Researcher: The target is a PD(D/E)XK endonuclease domain-containing protein from the FCB group.

Target sequence: MGNNNKQLGRVGELMVCFELEKLGYNTSLVDAEGYDIVVNVLNKPLRLQVKSSSTTDKKSAKGGKPRYNFSTSVGRVKRKLTKEDTDIVALASIRQQRILFKNVSEITGPTTKISEAHFYEPNITKDSFERCLSCLD

Starting minibinder: QRRRERERDREEEIFRERIIKLGEEYLKALRKFLKSENDDDGEEDSKLLDKVAEEMREFYFERQRRRNQ

Structure prediction before any mutation:
Amino acid sequence: MGNNNKQLGRVGELMVCFELEKLGYNTSLVDAEGYDIVVNVLNKPLRLQVKSSSTTDKKSAKGGKPRYNFSTSVGRVKRKLTKEDTDIVALASIRQQRILFKNVSEITGPTTKISEAHFYEPNITKDSFERCLSCLD
Amino acid sequence: QRRRERERDREEEIFRERIIKLGEEYLKALRKFLKSENDDDGEEDSKLLDKVAEEMREFYFERQRRRNQ
């Protein structure tokens, strides 16, 4: 199972690259600490960090709907991501093969919970990325 | 200089078409892997996913090498 976790992390990075290339954006894989991908938008290199999840928490007993838990943290102390680390965080649902992009400024803690329902929106990948771009400048 | 810019644009279009095709193969492999509940099927599907992922990574690194020339 350790290999599967590393495989799923690598899977998420490639999925994000693929989806952005489908949208017409140039991506590069990066072997660096702190971020996984550089996407070039209007000649500006933006740093992306990918956080992947393949399963949801089943907490329906309290009336809640299923949610993904994304580890939006860095380092051994698990502090939340900031602009020092990355520009954009890609929250990838591996199971639904869709991505919710967020500006790092929207990350409020070291764990981000996103309702499964968000990933049923067929255009979430495109729309969330475009929203990130509109907020950068 | 314009000729070099056109050549780059064409190379990027070719790369994009190939990555889209590899990515579709990748998503198919990923769906098979996620649906696998059998350990035997899971092992085989995991190997396929690794193979396609390595092809995509090599393709990306090749583009990066060409850009650095």

Modeller: Every structure and every effect on binding discussed here is a computed prediction, not a measurement.

Researcher: In the binder's first helix, Arg16 forms a salt bridge with the target's Glu21 and hydrogen-bonds to its Gly24 and Asn26, while Arg31 hydrogen-bonds to the target's Gln97. Does R16P+R31Q do anything to binding?

Modeller: Yes, it is predicted to weaken it, and the mutant cannot be placed reliably on the target. Proline offers no charge and tends to disrupt a helix, which makes it a plausible cause, though R31Q may contribute. The starting design remains the baseline.

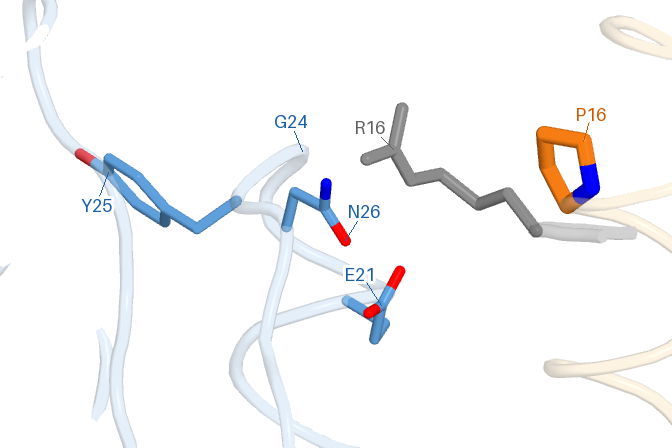
R16P beside the target's Glu21, Gly24 and Asn26, with the old side chain gray, the new one orange and target residues blue. Dashes in these pictures mark polar contacts in a single prediction; the text follows the consensus of the predictions, so the two can differ.

Researcher: The binder's Gly23, in the same helix, just grazes the target's Phe18. With G23M, would the complex be more or less stable?

Modeller: Less stable, by prediction, with no dependable binding arrangement. Glycine has no side chain, so it may be what lets the helix lie close to that ring, leaving too little room for methionine.

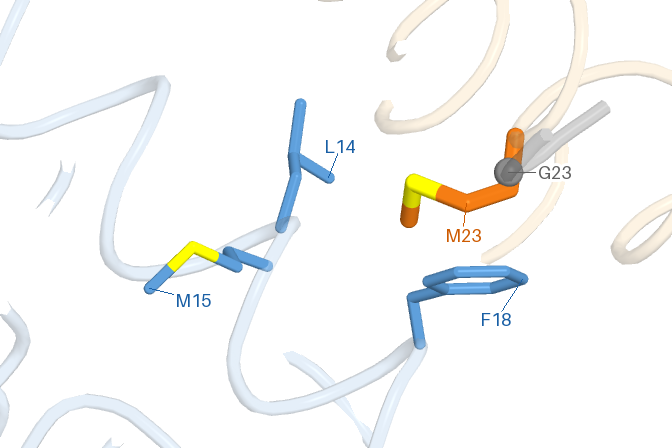
G23M with the target's Leu14, Met15 and Phe18.

Researcher: Nearby, the binder's Ile20 rests against the target's Lys22, and Glu24 brushes the target's Phe18. Would you expect I20S+E24R to destabilise the complex?

Modeller: Yes, the predicted loss is large, and the binder's position becomes uncertain. Serine gives up hydrophobic surface, and arginine puts positive charge near the target's Lys22. Either could be responsible.

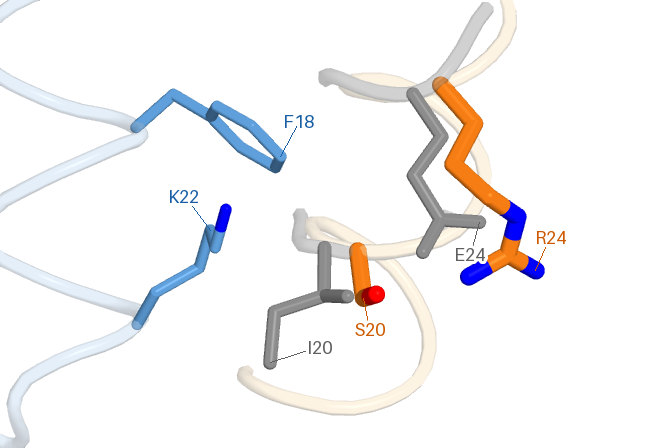
I20S+E24R with the target's Phe18 and Lys22.

Researcher: Take Ile20 again, together with Ser46 in the binder's second helix, which hydrogen-bonds to the target's Gln7. Is I20L+S46M a tighter or a looser binder than the baseline?

Modeller: Tighter, in the prediction, so it becomes the baseline. Leu20 reaches the target's Phe18 as well as Lys22. Met46 gives up the Gln7 bonds and only skims the target's Asn4, while the binder's Tyr60 gains a hydrogen bond to the target's Glu21. Broader hydrophobic contact at position 20 could explain the gain, but the changes are not separated here.

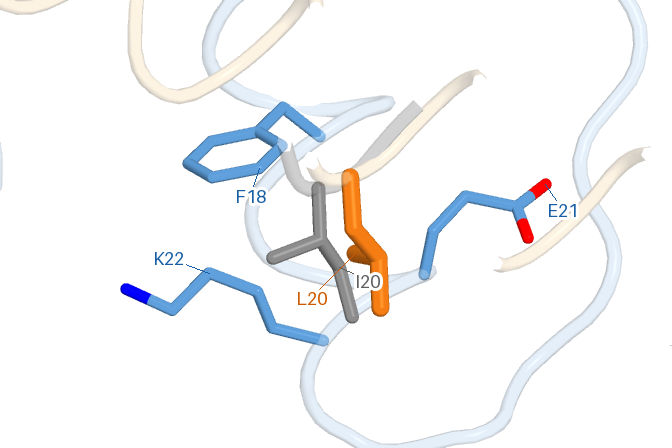
I20L with the target's Phe18, Glu21 and Lys22.

Researcher: The binder's Leu20 now spans the target's Phe18 and Lys22. Its Gln64, in the second helix, lies against the target's Ser28 and hydrogen-bonds to the Leu29 backbone. Does L20I+Q64L affect binding?

Modeller: Yes, predicted binding weakens. Ile20 keeps Lys22 but loses Phe18, and Leu64, whose side chain cannot hydrogen-bond, has no lasting hold on the target's strand. The binder's Phe61 also leaves Leu29. Losses on both helices probably add up.

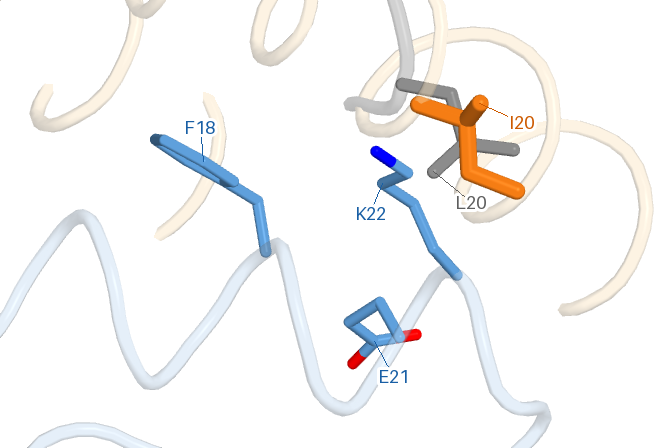
L20I with the target's Phe18, Glu21 and Lys22.

Researcher: In the first helix, the binder's Tyr26 contacts the target's Val11 and Leu14 and hydrogen-bonds to the Val11 backbone. Leu34 meets the target's Ile94. Would Y26W+L34F make the complex more or less stable?

Modeller: Less stable, as modelled. Trp26 adds the target's Met15 but loses the hydrogen bond, and Phe34 adds the target's Ser54 and Arg95. Meanwhile, the binder's Met56 comes away from Leu14. The larger rings may gain local contact at the expense of the second helix's fit.

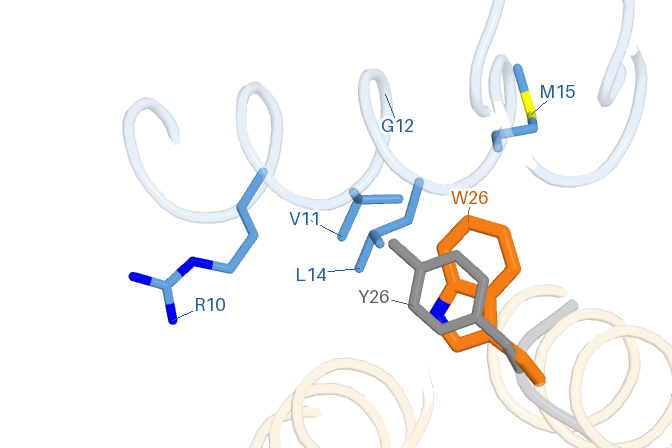
Y26W with the target's Arg10, Val11, Leu14 and Met15.

Researcher: Asp50, in the binder's second helix, hydrogen-bonds to the target's Gln7. Is D50E likely to destabilise the complex?

Modeller: No, predicted stability stays about the same. The longer glutamate leans against Gln7 without the hydrogen bond, suggesting that this bond is dispensable. The baseline keeps Asp50.

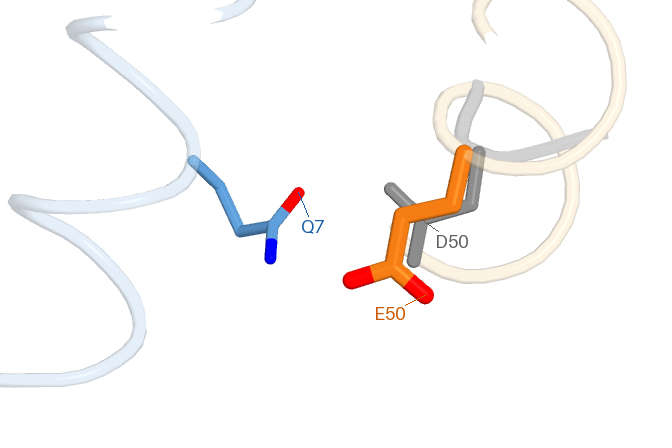
D50E with the target's Gln7.

Researcher: The binder's Leu30, in the first helix, sits among the target's Val11, Ile94 and Gln97, and Asp50 still bonds to Gln7. Does L30F+D50L bind more tightly or more loosely?

Modeller: More loosely, the prediction says. Phe30 picks up the target's Leu8 but loses Gln97, as the binder's Arg31 loses its close packing there. Leu50 simply rests against Gln7. The ring may be too bulky for its site, although removing the charge at position 50 could also matter.

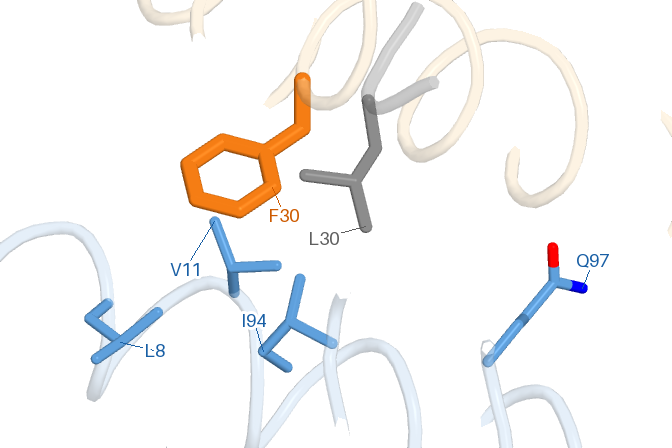
L30F with the target's Leu8, Val11, Ile94 and Gln97.

Researcher: Consider that same Leu30 alongside the binder's Glu54, a second-helix residue with no persistent target contact in this baseline. Does L30N+E54D do anything to binding?

Modeller: Yes, it is predicted to strengthen it, and both changes carry forward. Asn30 only lightly touches leucine's former partners, while Asp54 forms a salt bridge with the target's Arg10. The binder's Tyr26 also gains a hydrogen bond to the Arg10 backbone. The shorter acid may meet the arginine better, or asparagine may ease the fit; neither can take sole credit.

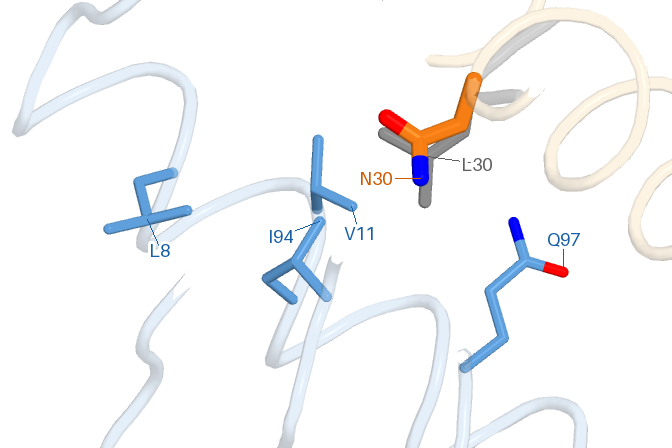
L30N with the target's Leu8, Val11, Ile94 and Gln97.

Researcher: The binder's Leu27, in the first helix, nestles against the target's Met15, Phe18 and Gln97. Arg31 both touches and hydrogen-bonds to Gln97. Would the complex be more or less stable with L27Y+R31D?

Modeller: Less stable, by calculation. Tyr27 keeps those neighbours and hydrogen-bonds to the target's Glu19, but the backbone bond from position 27 to Gln97 disappears, and the short Asp31 hardly reaches Gln97. The new bond apparently does not repay the lost grip there.

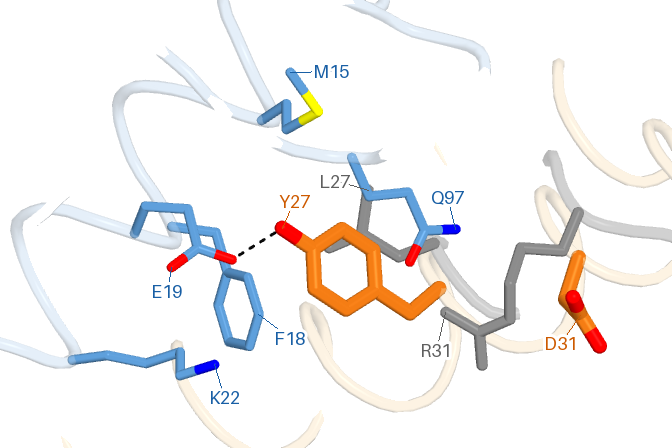
L27Y+R31D with the target's Met15, Phe18, Glu19 and Gln97.

Researcher: On the second helix, the binder's Asp54 pairs with the target's Arg10. Tyr60 covers the target's Cys17, Thr27 and Leu29 and hydrogen-bonds to Glu21 and Thr27. Would you expect D54Y+Y60M to destabilise the complex?

Modeller: No, its computed stability is about unchanged, and the baseline stands. Tyr54 finds no regular partner, and Met60 keeps the packing without the hydrogen bonds. Unless the changes offset each other, neither the salt bridge nor those bonds seem essential.

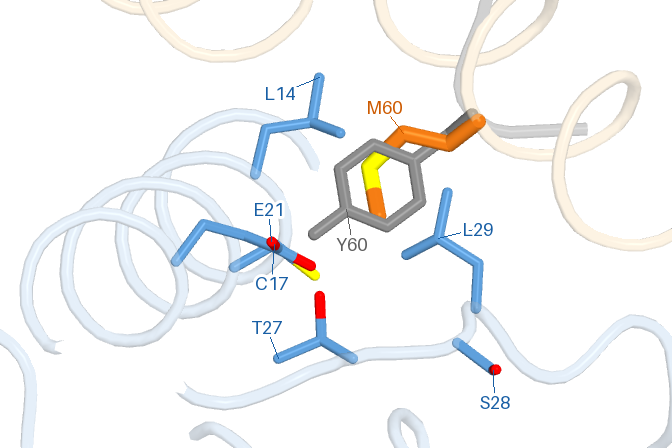
Y60M with the target's Cys17, Glu21, Thr27 and Leu29.

Researcher: The binder's Arg16 still forms its salt bridge with the target's Glu21 and lies against Gly24. Phe61, in the second helix, touches the target's Leu29. Is R16L+F61Y tighter or looser?

Modeller: It is predicted to be much looser, with no trustworthy placement. Leucine suits a helix but cannot pair with glutamate, so the lost charge is a suspect shared with the earlier proline mutant. The hydroxyl added at position 61 could hurt too.

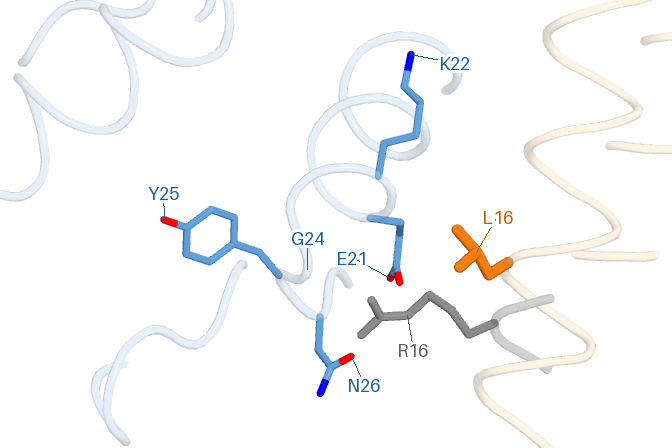
R16L, overlaid on the earlier design's pose, with the target's Glu21, Gly24 and Asn26.

Researcher: Phe15, in the binder's first helix, makes no consistent target contact in this baseline. Does F15L affect binding at all?

Modeller: Yes, it sharply weakens predicted binding. Leu15 stays off the target too. Elsewhere, the binder's Tyr26 loses its bond to the target's Arg10 backbone, and Tyr60 gains contact with the target's Ser28. These shifts hardly explain so large a loss; the ring may support the binder's own fold.

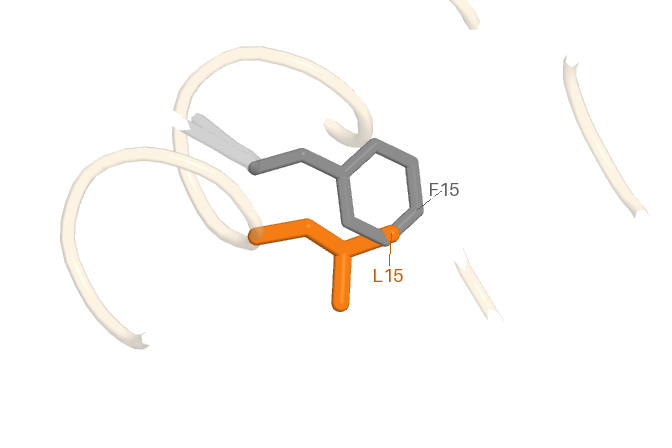
F15L, with no target residue close enough to draw.

Researcher: The binder's Leu20 currently touches the target's Phe18, Glu21 and Lys22. Would L20V leave the complex more or less stable?

Modeller: Less stable, according to the prediction. Of those partners, valine keeps only Phe18. This change comes alone, and it agrees with the isoleucine mutants: leucine's shape seems to span this stretch of target helix better than side chains that branch next to the backbone.

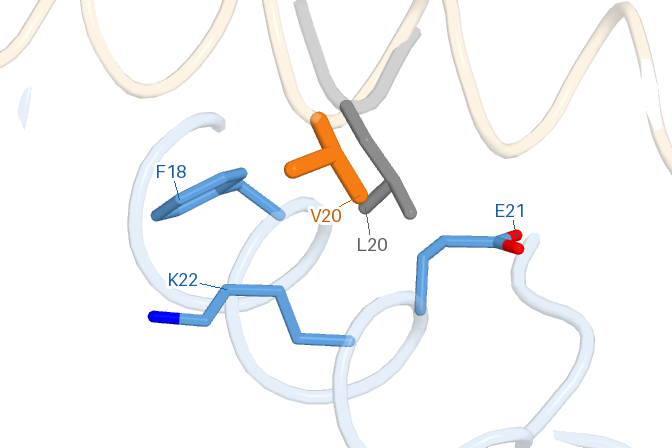
L20V with the target's Phe18, Glu21 and Lys22.

Researcher: One helical turn along, the binder's Glu24 now lies against the target's Phe18. Should E24M destabilise the complex?

Modeller: Yes, the expected destabilisation is large. Methionine still touches Phe18, and the binder's Asn30 even gains a hydrogen bond to the target's Ile94 backbone, so the contacts do not account for it. Glutamate's charge may matter, perhaps through attraction to the target's nearby Lys22.

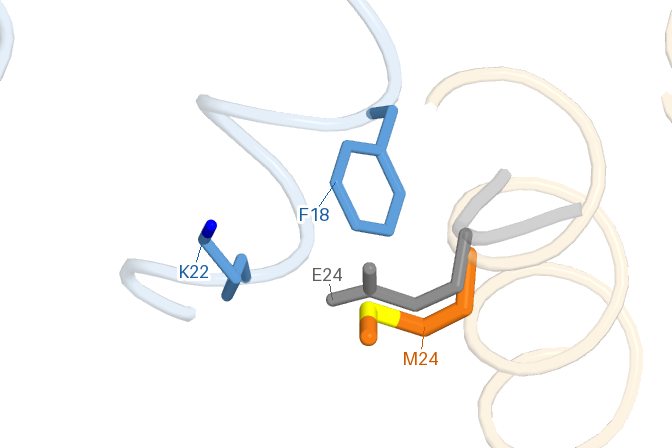
E24M with the target's Phe18 and Lys22.

Researcher: Take the binder's Glu24, against Phe18, with its Gln64, which holds the target's strand at Ser28 and Leu29. Is E24Y+Q64L a tighter or a looser binder?

Modeller: Far looser, as computed. Tyr24 stays against Phe18, but the binder's Met56 loses that ring. Leu64 again lets go of the strand, and the binder's Phe61 again leaves Leu29. Losing the acid and loosening the second helix may both contribute.

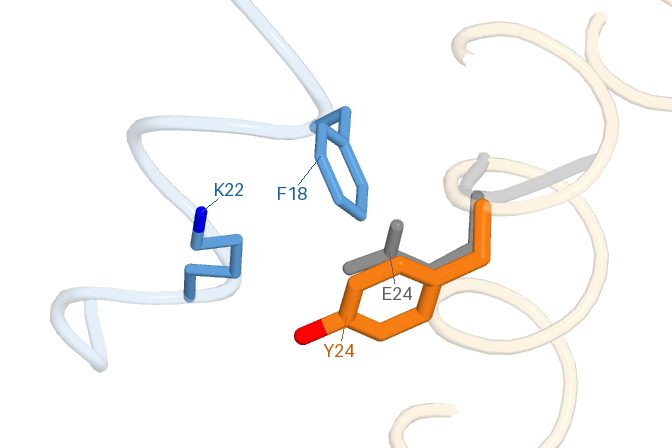
E24Y with the target's Phe18 and Lys22.

Researcher: Near the end of the second helix, the binder's Arg67 hydrogen-bonds to the target's Asn26. Paired with a change at the same Glu24, does E24W+R67L alter binding?

Modeller: Yes, predicted binding falls steeply, and no convincing arrangement emerges. Leucine cannot make arginine's hydrogen bond, but its share of the loss is unclear. Arginine, methionine, tyrosine and tryptophan at position 24 all appear in much weaker predicted binders, which points to the glutamate.

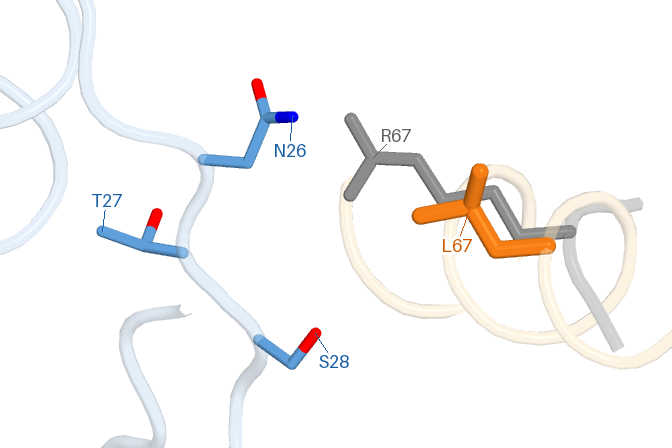
R67L with the target's Asn26, Thr27 and Ser28.

Researcher: The binder's Tyr26 lies against the target's Val11 and Leu14 and hydrogen-bonds to the backbone of Arg10 and Val11. With Y26L, would the complex be more or less stable?

Modeller: Much more stable, in the prediction, and this becomes the baseline. Leu26 keeps only the Leu14 contact, while the binder's Asn30 gains a hydrogen bond to the target's Ile94 backbone. That bond also appeared with E24M, so it is unlikely to be the whole explanation. A smaller hydrophobic side chain may let the helices settle together, consistent with the tryptophan mutant faring worse.

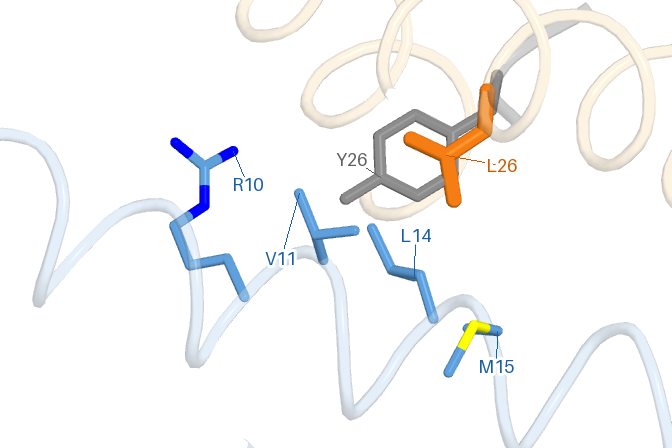
Y26L with the target's Arg10, Val11, Leu14 and Met15.

Researcher: Asn38, in the loop between the binder's helices, has no regular contact with the target. Would you expect N38G to destabilise the complex?

Modeller: No, predicted stability is about the same. Glycine finds no lasting partner either, and the loop seems to tolerate the added flexibility. Asn38 stays.

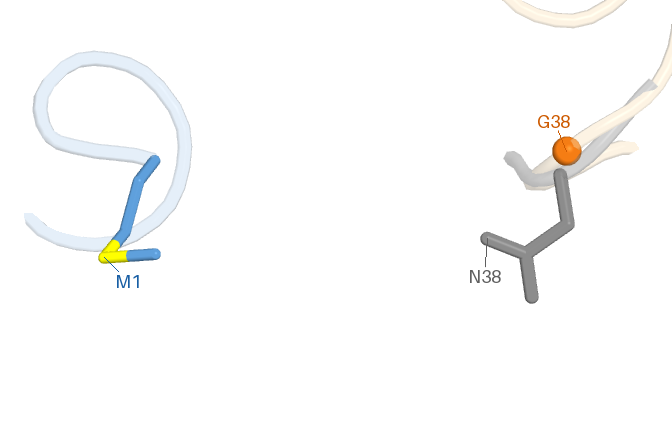
N38G with the target's Met1.

Researcher: Which design comes out best overall?

Modeller: The one carrying I20L+Y26L+L30N+S46M+E54D. It is predicted to bind far better than the starting design, with a confidently modelled interface.

Final sequence: QRRRERERDREEEIFRERILKLGEELLKANRKFLKSENDDDGEEDMKLLDKVADEMREFYFERQRRRNQ

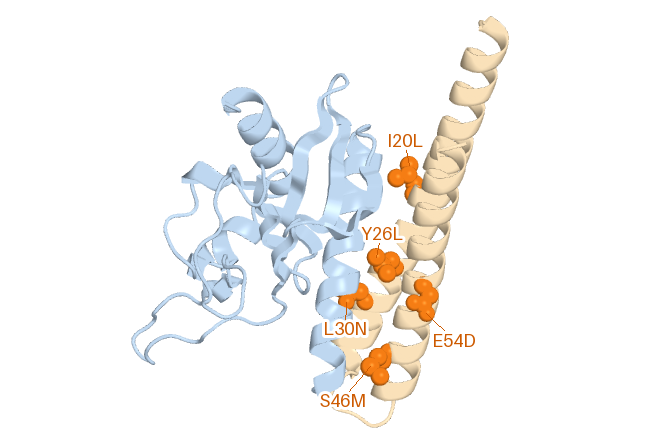
The whole final complex, with the target pale blue, the binder pale orange and side chains that differ from the start as orange spheres.

Researcher: What does this target want from a binder?

Modeller: The predictions favor moderately sized hydrophobic side chains along the target helix bearing Leu14, Met15 and Phe18. The binder supplies Leu20, Leu26, Leu27 and Met56 there, with Gly23 leaving room. The evidence is most direct for leucine over valine at position 20 and leucine over tyrosine at 26.

Around that patch, they favor keeping the binder's Glu24, and its Phe15 despite the lack of target contact. Paired changes also support Arg16 against the target's Glu21, Asn30 and Arg31 near the target's Ile94 and Gln97, and Gln64 bonding to the target's strand. The binder's Tyr60 and Phe61 cover that strand, where packing seems to matter more than the tyrosine's hydroxyl. Positions 38, 50 and 54 appear more forgiving.

They argue against proline at binder position 16, methionine at 23, losing the acid at 24, and probably large rings at 26, 27 and 30. Added bulk or an extra hydrogen bond is no guarantee of tighter predicted binding; a close fit seems to count for more.